Side-chain replacements in a minibinder against a PemK/MazF family toxin

The starting design was a 68-residue minibinder that laid two helices and their flanking loops against its target, a type II toxin-antitoxin system PemK/MazF family toxin from Erysipelotrichaceae. All structures and outcomes here were computed, and none was measured in an assay.

Target sequence: MQVKEIEAFYDVCTTSDQSLIKQEWNKLWNWFIKEKRQEYSSISYRESVQRLISEKNYNVRRNIQSSKAMGLQVYPGDICYIDFGQAYLYEAGYQHFGLVLSIVHYKALVIPMTSNPQTYQKAFGKDGTYLYPLGKIEGMNRESVLFLNDAKFINTARIIDVKAHLDVAGWKFKEIKEKFKTSMLD

Starting binder: EEVDFDALSLKQLVMYLAKYLENGGDDENLPSASDVDFDNEDAFDPEDFQDLMDKVFGDDGDDWDRNR

Computed backbone of the complex, before any changes:
């Protein structure tokens, strides 16, 4: 389905009665569903599950002001399970853990993280300056590594759960902030 | 005993999916509403869910870490 076909539907909305609008919408919707089925047939079942969870999270939460409105308190230092949604290459997409660096109004600055061992080892090499080897944090089952170059502000309503906490007065949290400043902000 | 998926919270949906994957992830072993303790969302553990996803579908290798 091309953008021009979507644009043609806007014209139908402004020039036609409700019966024709519904007919043209049904055509557009059927094309969208056909394309979506083809898309899901070409991705792994793992990614399909991650996308479905993300779609549910979005549909339920898109209009929620913050995690506090859902009864979930989030603080700097929290390690959270987060639905990041759709992402491009080299971005954390769908569900990942992330470290909360700060909270400003209704948004949290988060650094995504992984437990992938090959990525963790890369953090100690010369080509891993965008990584921080967090190690094993109390309350987490695996060693983790932060992607400093994938830090982003999110609405805290994206947060599914709080899993662990890194003491904001501790040396590790201070070291993460310092490395973020020096490597990302120069 | 059928699950009303539209009524599930996000945590409850993930808890159901975890049970489904534990049962082998086939349509003949769909969990019933009584197979999952939906009232105990505090028992939800996203690391356990990720571990189960790894067992069933394999480790994804963090494709988003393609930096040279």
């Amino acid at each position: 389905m091309q953008v021009k076909e979507i644009e043609a539907f806007y014209d139908v909305c402004t020039t036609s009665d409700q019966s024709l609008i519904k007919q043209e919408w049904n055509k557009l919707w059927n094309w969208f569903i056909k394309e979506k089925r083809q898309e899901y047939s070409s991705i792994s079942y793992r990614e399909s599950v991650q996308r479905l969870i993300s779609e549910k999270n979005y549909n339920v939460r898109r209009n929620i002001q913050s995690s506090k409105a859902m009864g979930l308190q989030v603080y700097p230092g929290d390690i959270c399970y987060i639905d990041f949604g759709q992402a491009y290459l080299y971005e954390a997409g769908y569900q990942h853990f992330g470290l909360v660096l700060s909270i400003v109004h209704y948004k949290a600055l988060v650094i995504p993280m992984t437990s992938n061992p090959q990525t963790y080892q890369k953090a100690f090499g010369k080509d891993g300056t965008y990584l921080y080897p967090l190690g094993k944090i109390e309350g987490m089952n695996r060693e983790s590594v932060l992607f400093l170059n994938d830090a982003k502000f999110i609405n805290t309503a994206r947060i599914i759960d709080v899993k662990a906490h890194l003491d904001v007065a501790g040396w590790k949290f201070k070291e993460i902030k310092e490395k973020f400043k020096t490597s990302m902000l120069d | 005993e059928e699950v009303d998926f539209d009524a599930l919270s996000l945590k409850q949906l993930v808890m159901y999916l975890a049970k489904y994957l534990e049962n082998g992830g086939d349509d003949e072993n769909l969990p019933s509403a009584s197979d999952v303790d939906f009232d105990n969302e505090d028992a939800f553990d996203p690391e356990d869910f990720q571990d189960l996803m790894d067992k069933v579908f394999g480790d994804d290798g963090d494709d988003w870490d393609r930096n040279r």

The binder's first helix rested on target Ile53, Lys56 and Ile160. Its second ran from target Tyr81 and Phe97 to Tyr45 and Val49, pairing acidic side chains with Lys163, Arg142 and Arg46 along the way. Its tail reached target His96 and Phe147.

The first step combined p.Phe44Lys, in a loop against target Tyr81, Ile160 and Asp161, with p.Phe57Leu, in the second helix against target Tyr45, Arg46 and Val49. The predicted effect on binding was strongly unfavorable. The variant could not be placed reliably; losing either ring may have removed useful packing.

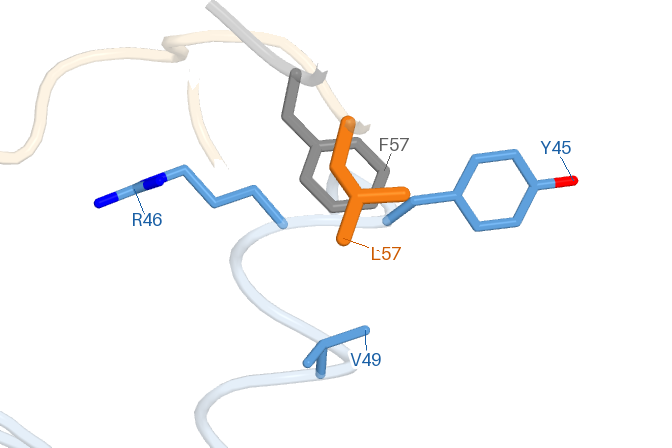
Binder p.Phe57Leu near target Tyr45, Arg46 and Val49, with the old side chain gray, the new one orange and target residues blue. Dashes in these pictures mark polar contacts in a single prediction; the description keeps to bonds found in a majority of the models.

Again from the start, p.Leu8Ile accompanied p.Met53Glu. The backbone of binder Leu8 had hydrogen-bonded to target Lys56, while Met53, in the second helix, lay against target Arg46 and Val49. Predicted binding fell sharply. No dependable pose emerged, though a carboxylate plausibly suited that partly nonpolar site poorly.

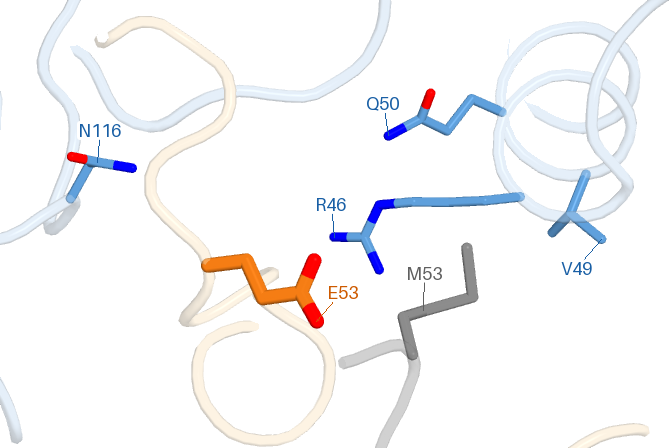
Binder p.Met53Glu, overlaid on the earlier pose, near target Arg46, Val49 and Gln50.

Next, p.Met53Arg replaced the same methionine, alongside p.Asp63Glu at a tail position grazing target Leu89. What happened to modelled binding was a steep drop. The placement was uncertain, and although both charged replacements cast suspicion on position 53, neither was tested alone.

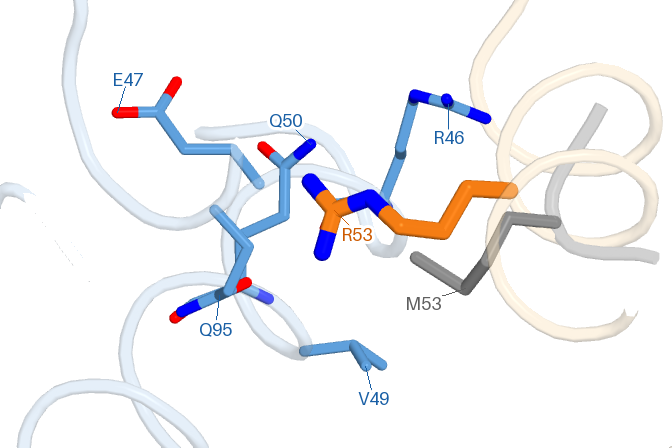
Binder p.Met53Arg, overlaid on the earlier pose, near target Arg46, Glu47 and Val49.

The replacement p.Asp51Tyr changed a second-helix residue salt-bridged to target Arg142. With it, the binder was expected to bind less avidly. Its contacts could not be assigned, but neutral tyrosine cannot form that charge pair, a likely reason.

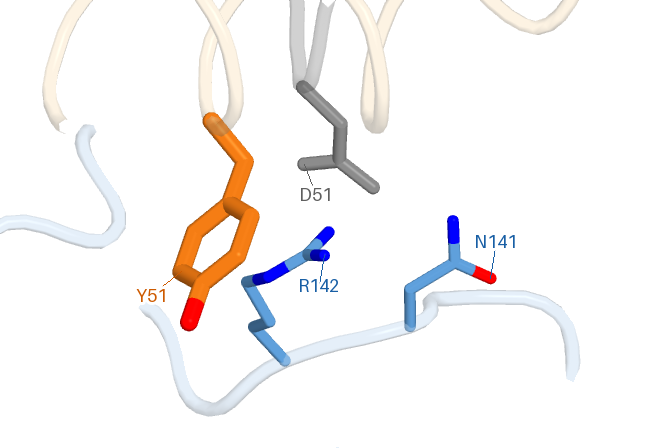
Binder p.Asp51Tyr near target Asn141 and Arg142.

In the loops, p.Asp45Tyr replaced a salt-bridge partner of target Lys163, and p.Arg66Leu a residue brushing target Tyr90. The computed verdict was strongly unfavorable, leaving the start as the best design so far. Without a trustworthy pose, the missing salt bridge was only a suspect.

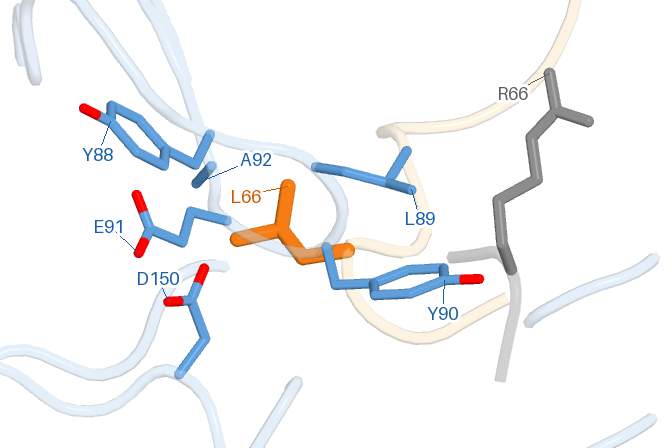
Binder p.Arg66Leu, overlaid on the earlier pose, near target Leu89, Tyr90 and Glu91.

In the first helix, p.Val14Met lengthened a side chain resting on target Ile53. Predicted binding went up, and this became the best design so far. Methionine kept Ile53 and reached target Tyr81 and Ile160, probably filling space that valine could not, although binder Phe44 let go of target Ile160 and Asp161.

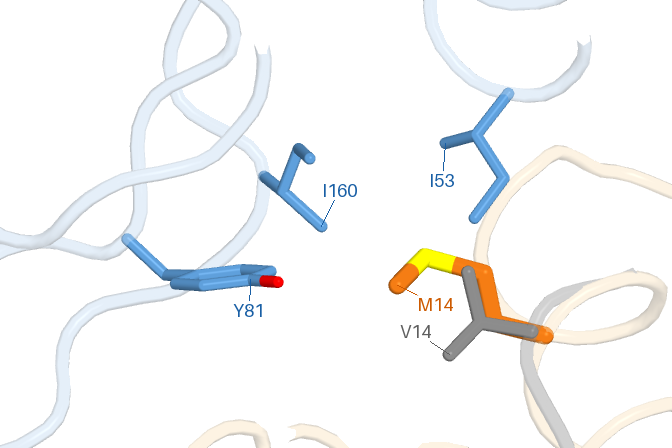
Binder p.Val14Met among target Ile53, Tyr81 and Ile160.

On that background came p.Leu10Asn and p.Glu47Gln. Binder Leu10 had touched target Lys56, Asn57 and Ile160; Glu47 had paired with target Lys163 and hydrogen-bonded to the backbone of Asn141 and Arg142. What followed was a decline in predicted binding. Asn10 held only target Asn57, and Gln47 bonded to the target backbone at Gly139 and Asn141 but lacked the salt bridge. Lost packing or lost charge could have been responsible.

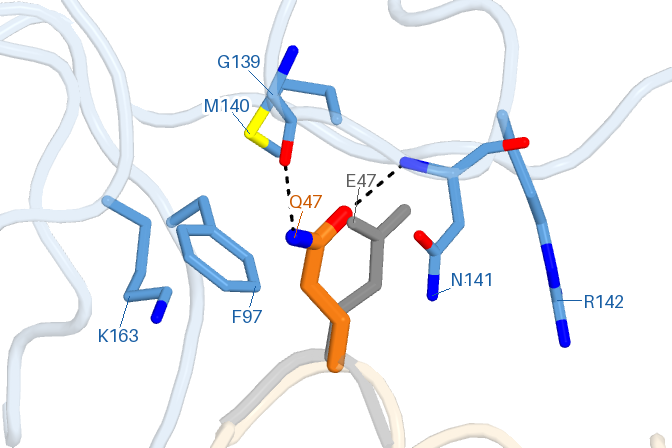
Binder p.Glu47Gln near target Gly139, Asn141, Arg142 and Lys163.

The same leucine was shortened by p.Leu10Val, together with p.Asp27Pro at a loop position with no lasting target contact. This binder was expected to bind more avidly, and both replacements were carried forward. Val10 kept leucine's partners, and the backbones of binder Phe5 and Asp6 gained hydrogen bonds to target Lys56. Pro27 stayed off the target and may have stiffened its loop, but the credit could not be divided.

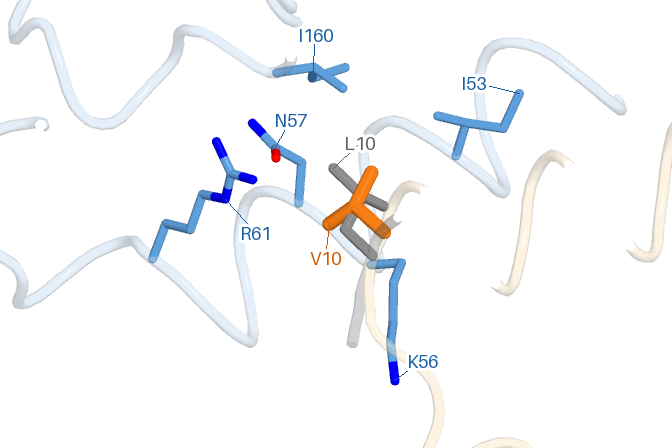
Binder p.Leu10Val near target Lys56, Asn57 and Ile160.

Then p.Phe5Glu and p.Val10Asp put acids at two of those positions beside target Lys56. The predicted effect was unfavorable. Asp10 hydrogen-bonded to target Asn57 and paired with Arg61 but left Ile160, while Glu5 lost the backbone bond. The new salt bridge apparently did not cover the losses.

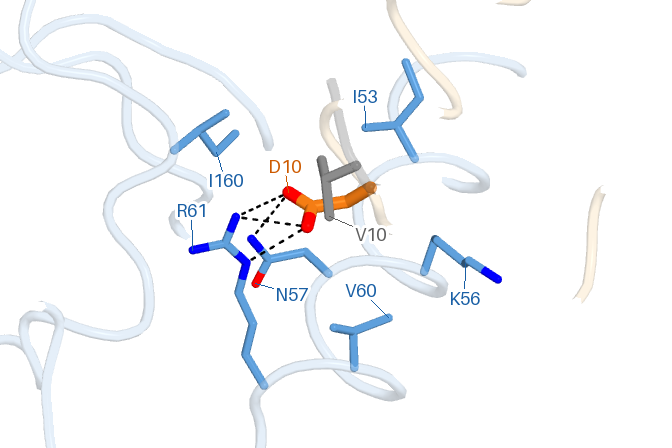
Binder p.Val10Asp near target Asn57, Arg61 and Ile160.

In the tail, p.Trp64Tyr exchanged the ring lying on target Glu91, Ala92, His96 and Phe147. Modelled binding stayed about level, and the change was not kept. Tyrosine retained those neighbors, adding target Pro112 and a hydrogen bond to Asp150, which suggested that either aromatic ring could serve.

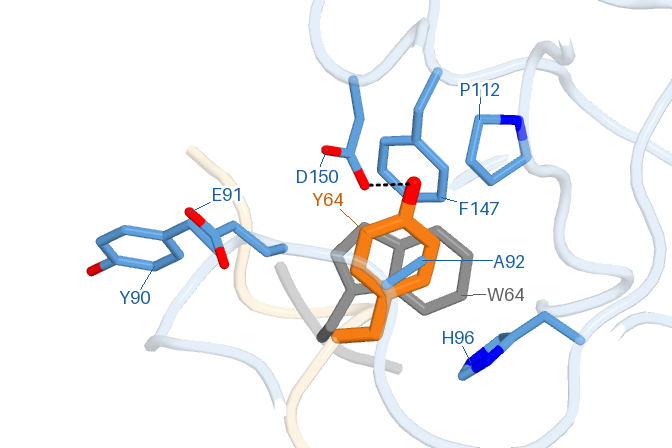
Binder p.Trp64Tyr among target His96, Phe147 and Asp150.

The next step paired p.Ser9Thr, at a loop residue skimming target Lys56, with p.Met53Leu, against target Arg46 and Val49. What came of it was little predicted change, and neither was retained. Leu53 kept its backbone bond to target Arg46 but lost the packing, perhaps offset by new hydrogen bonds elsewhere, to target Asn141 and Thr119.

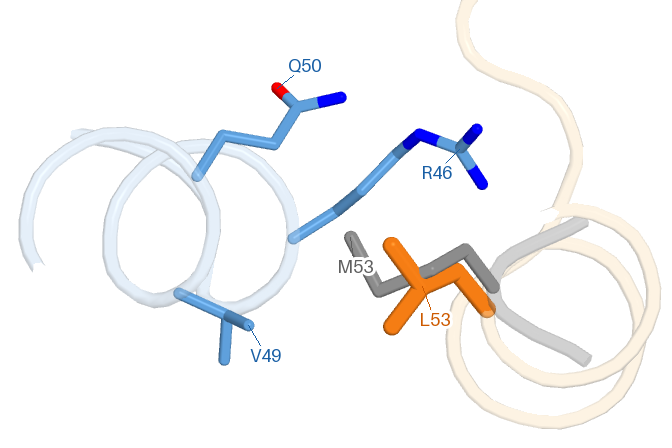
Binder p.Met53Leu near target Arg46, Val49 and Gln50.

With p.Pro46Trp and p.Asn67Met, the binder gave up a second-helix proline on target Tyr81, Phe97 and Asp161, and a tail asparagine bonded to target Tyr90. It was expected to bind less avidly. Trp46 added target Ile160 and Met67 moved onto Ala92, His96 and Phe147, but the binder's opening loop lost its backbone bonds to target Lys56. The added bulk may have shifted the binder.

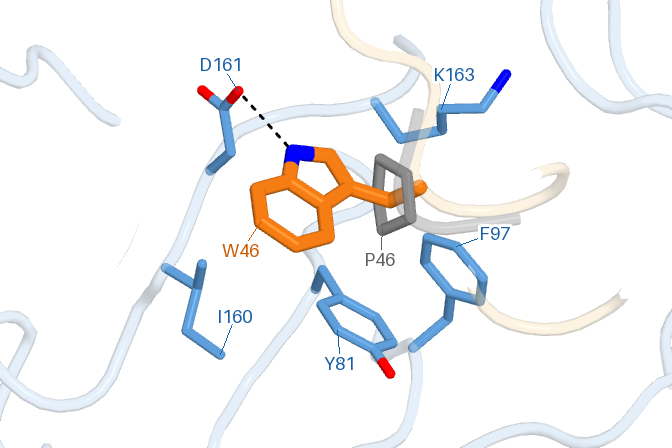
Binder p.Pro46Trp near target Tyr81, Phe97, Ile160 and Asp161.

The replacement p.Asp65Glu extended a tail acid that paired with target Lys122, hydrogen-bonded to Tyr130 and touched Phe147. The computed call was neutral, and aspartate stayed. Glutamate kept only the Phe147 contact, so those polar links probably contributed little net strength.

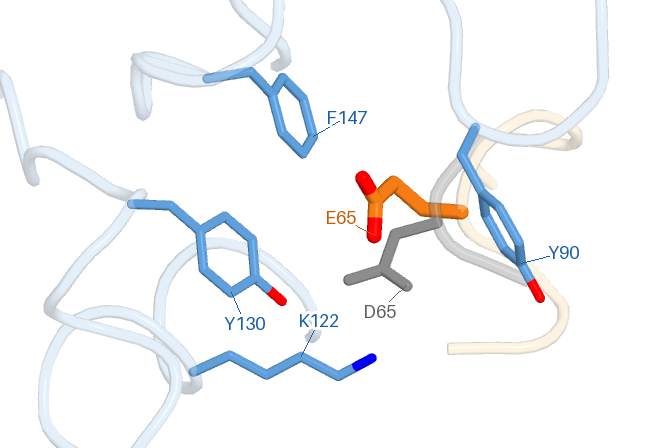
Binder p.Asp65Glu near target Lys122, Tyr130 and Phe147.

In the first helix, p.Lys11Arg replaced a lysine lying along target Ile160 and salt-bridged to Asp161. Predicted binding held roughly steady, and lysine stayed. Arginine preserved the bridge without the packing, suggesting that the packing was dispensable.

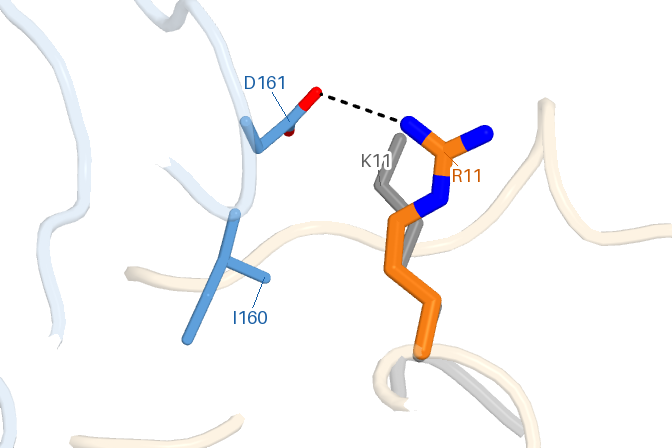
Binder p.Lys11Arg near target Ile160 and Asp161.

Back in the tail, p.Gly61Asp changed a residue without a stable partner, and p.Asn67Asp the one bonded to target Tyr90. What resulted was much the same predicted binding, and neither was kept. Asp61 merely brushed target Asn116, and Asp67 target Lys122, so these positions seemed peripheral.

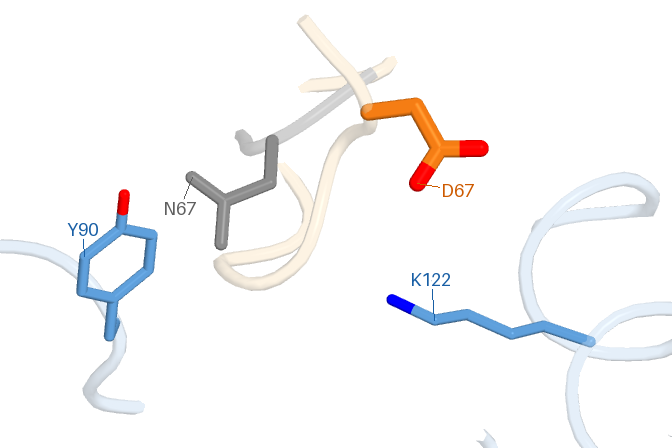
Binder p.Asn67Asp near target Tyr90 and Lys122.

Next, p.Phe49Val shrank a second-helix residue on target Ile53, while p.Gly58Trp replaced a loop glycine whose backbone bonded to target Arg46. The binder was expected to bind far less avidly. Neither new residue held the target, and binder Leu17 slid from target Ile53 to Val49. Either a cavity left by the ring or strain in the loop could have explained it.

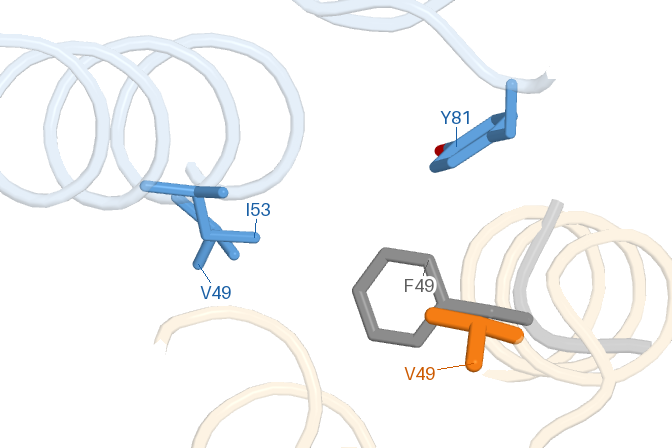
Binder p.Phe49Val near target Val49, Ile53 and Tyr81.

In the first helix, p.Leu17Phe enlarged a residue on target Ile53, and p.Tyr20Trp one without steady contact. The predicted effect was favorable, making this the best design so far. Phe17 spanned target Val49, Leu52 and Ile53, while binder Trp20 and Pro27 reached target Tyr45. Together the larger rings probably covered more of that target helix's nonpolar face.

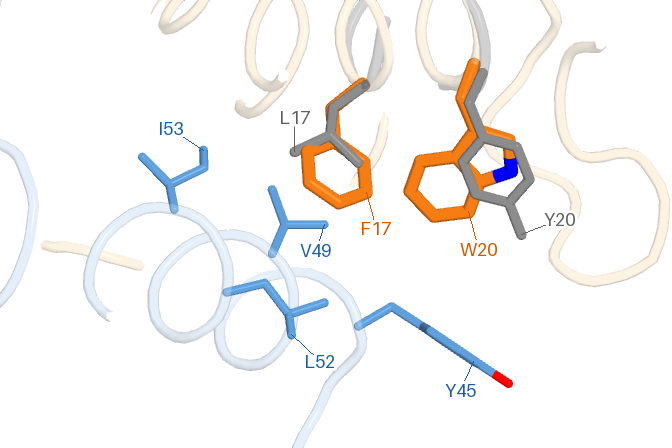
Binder p.Leu17Phe and p.Tyr20Trp against target Tyr45, Val49, Leu52 and Ile53.

From there, p.Phe17Tyr added a hydroxyl to the ring on that face, and p.Met53Leu replaced the methionine on target Arg46, Val49 and Gln50. Predicted binding went down. Tyr17 kept the same neighbors, while Leu53 touched only target Arg46 and lost its backbone bond. Since leucine had been tolerated earlier, burying the hydroxyl was a plausible cost, though it was not isolated.

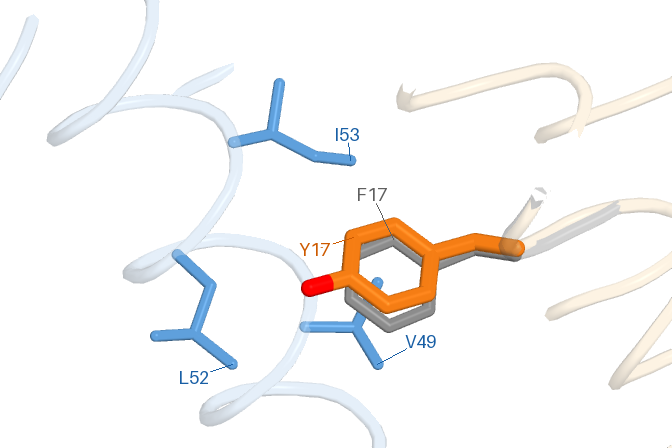
Binder p.Phe17Tyr near target Val49, Leu52 and Ile53.

The best design overall carried p.Leu10Val, p.Val14Met, p.Leu17Phe, p.Tyr20Trp and p.Asp27Pro. It was predicted to bind far better than the start, with a confidently modelled interface.

Final binder: EEVDFDALSVKQLMMYFAKWLENGGDPENLPSASDVDFDNEDAFDPEDFQDLMDKVFGDDGDDWDRNR

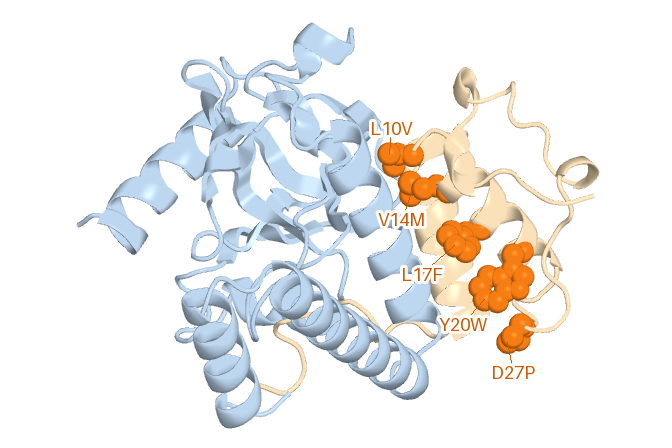
The final complex, with the target pale blue, the binder pale orange and side chains differing from the start as orange spheres.

The predictions favored broad nonpolar coverage of target Tyr45, Val49, Leu52, Ile53, Tyr81 and Ile160. On the binder, that meant methionine at 14, the only gain isolated by a single replacement, valine at 10 with proline at 27, and phenylalanine at 17 with tryptophan at 20. They also favored keeping binder Asp51 opposite target Arg142 and, on the evidence of paired replacements, acids at 45 and 47 opposite target Lys163, phenylalanines at 44, 49 and 57, methionine at 53, and compact Pro46 and Gly58. Binder position 11 accepted lysine or arginine, 64 tryptophan or tyrosine, and 65 either acid.

Predicted binding suffered in variants with a polar residue at binder position 10, a hydroxyl at 17, a charge at 53, or tryptophan at 46 or 58, each tested with a second replacement. The favored designs extended the first helix's packing while preserving the surrounding salt bridges and the backbone hydrogen bonds to target Lys56 and Arg46.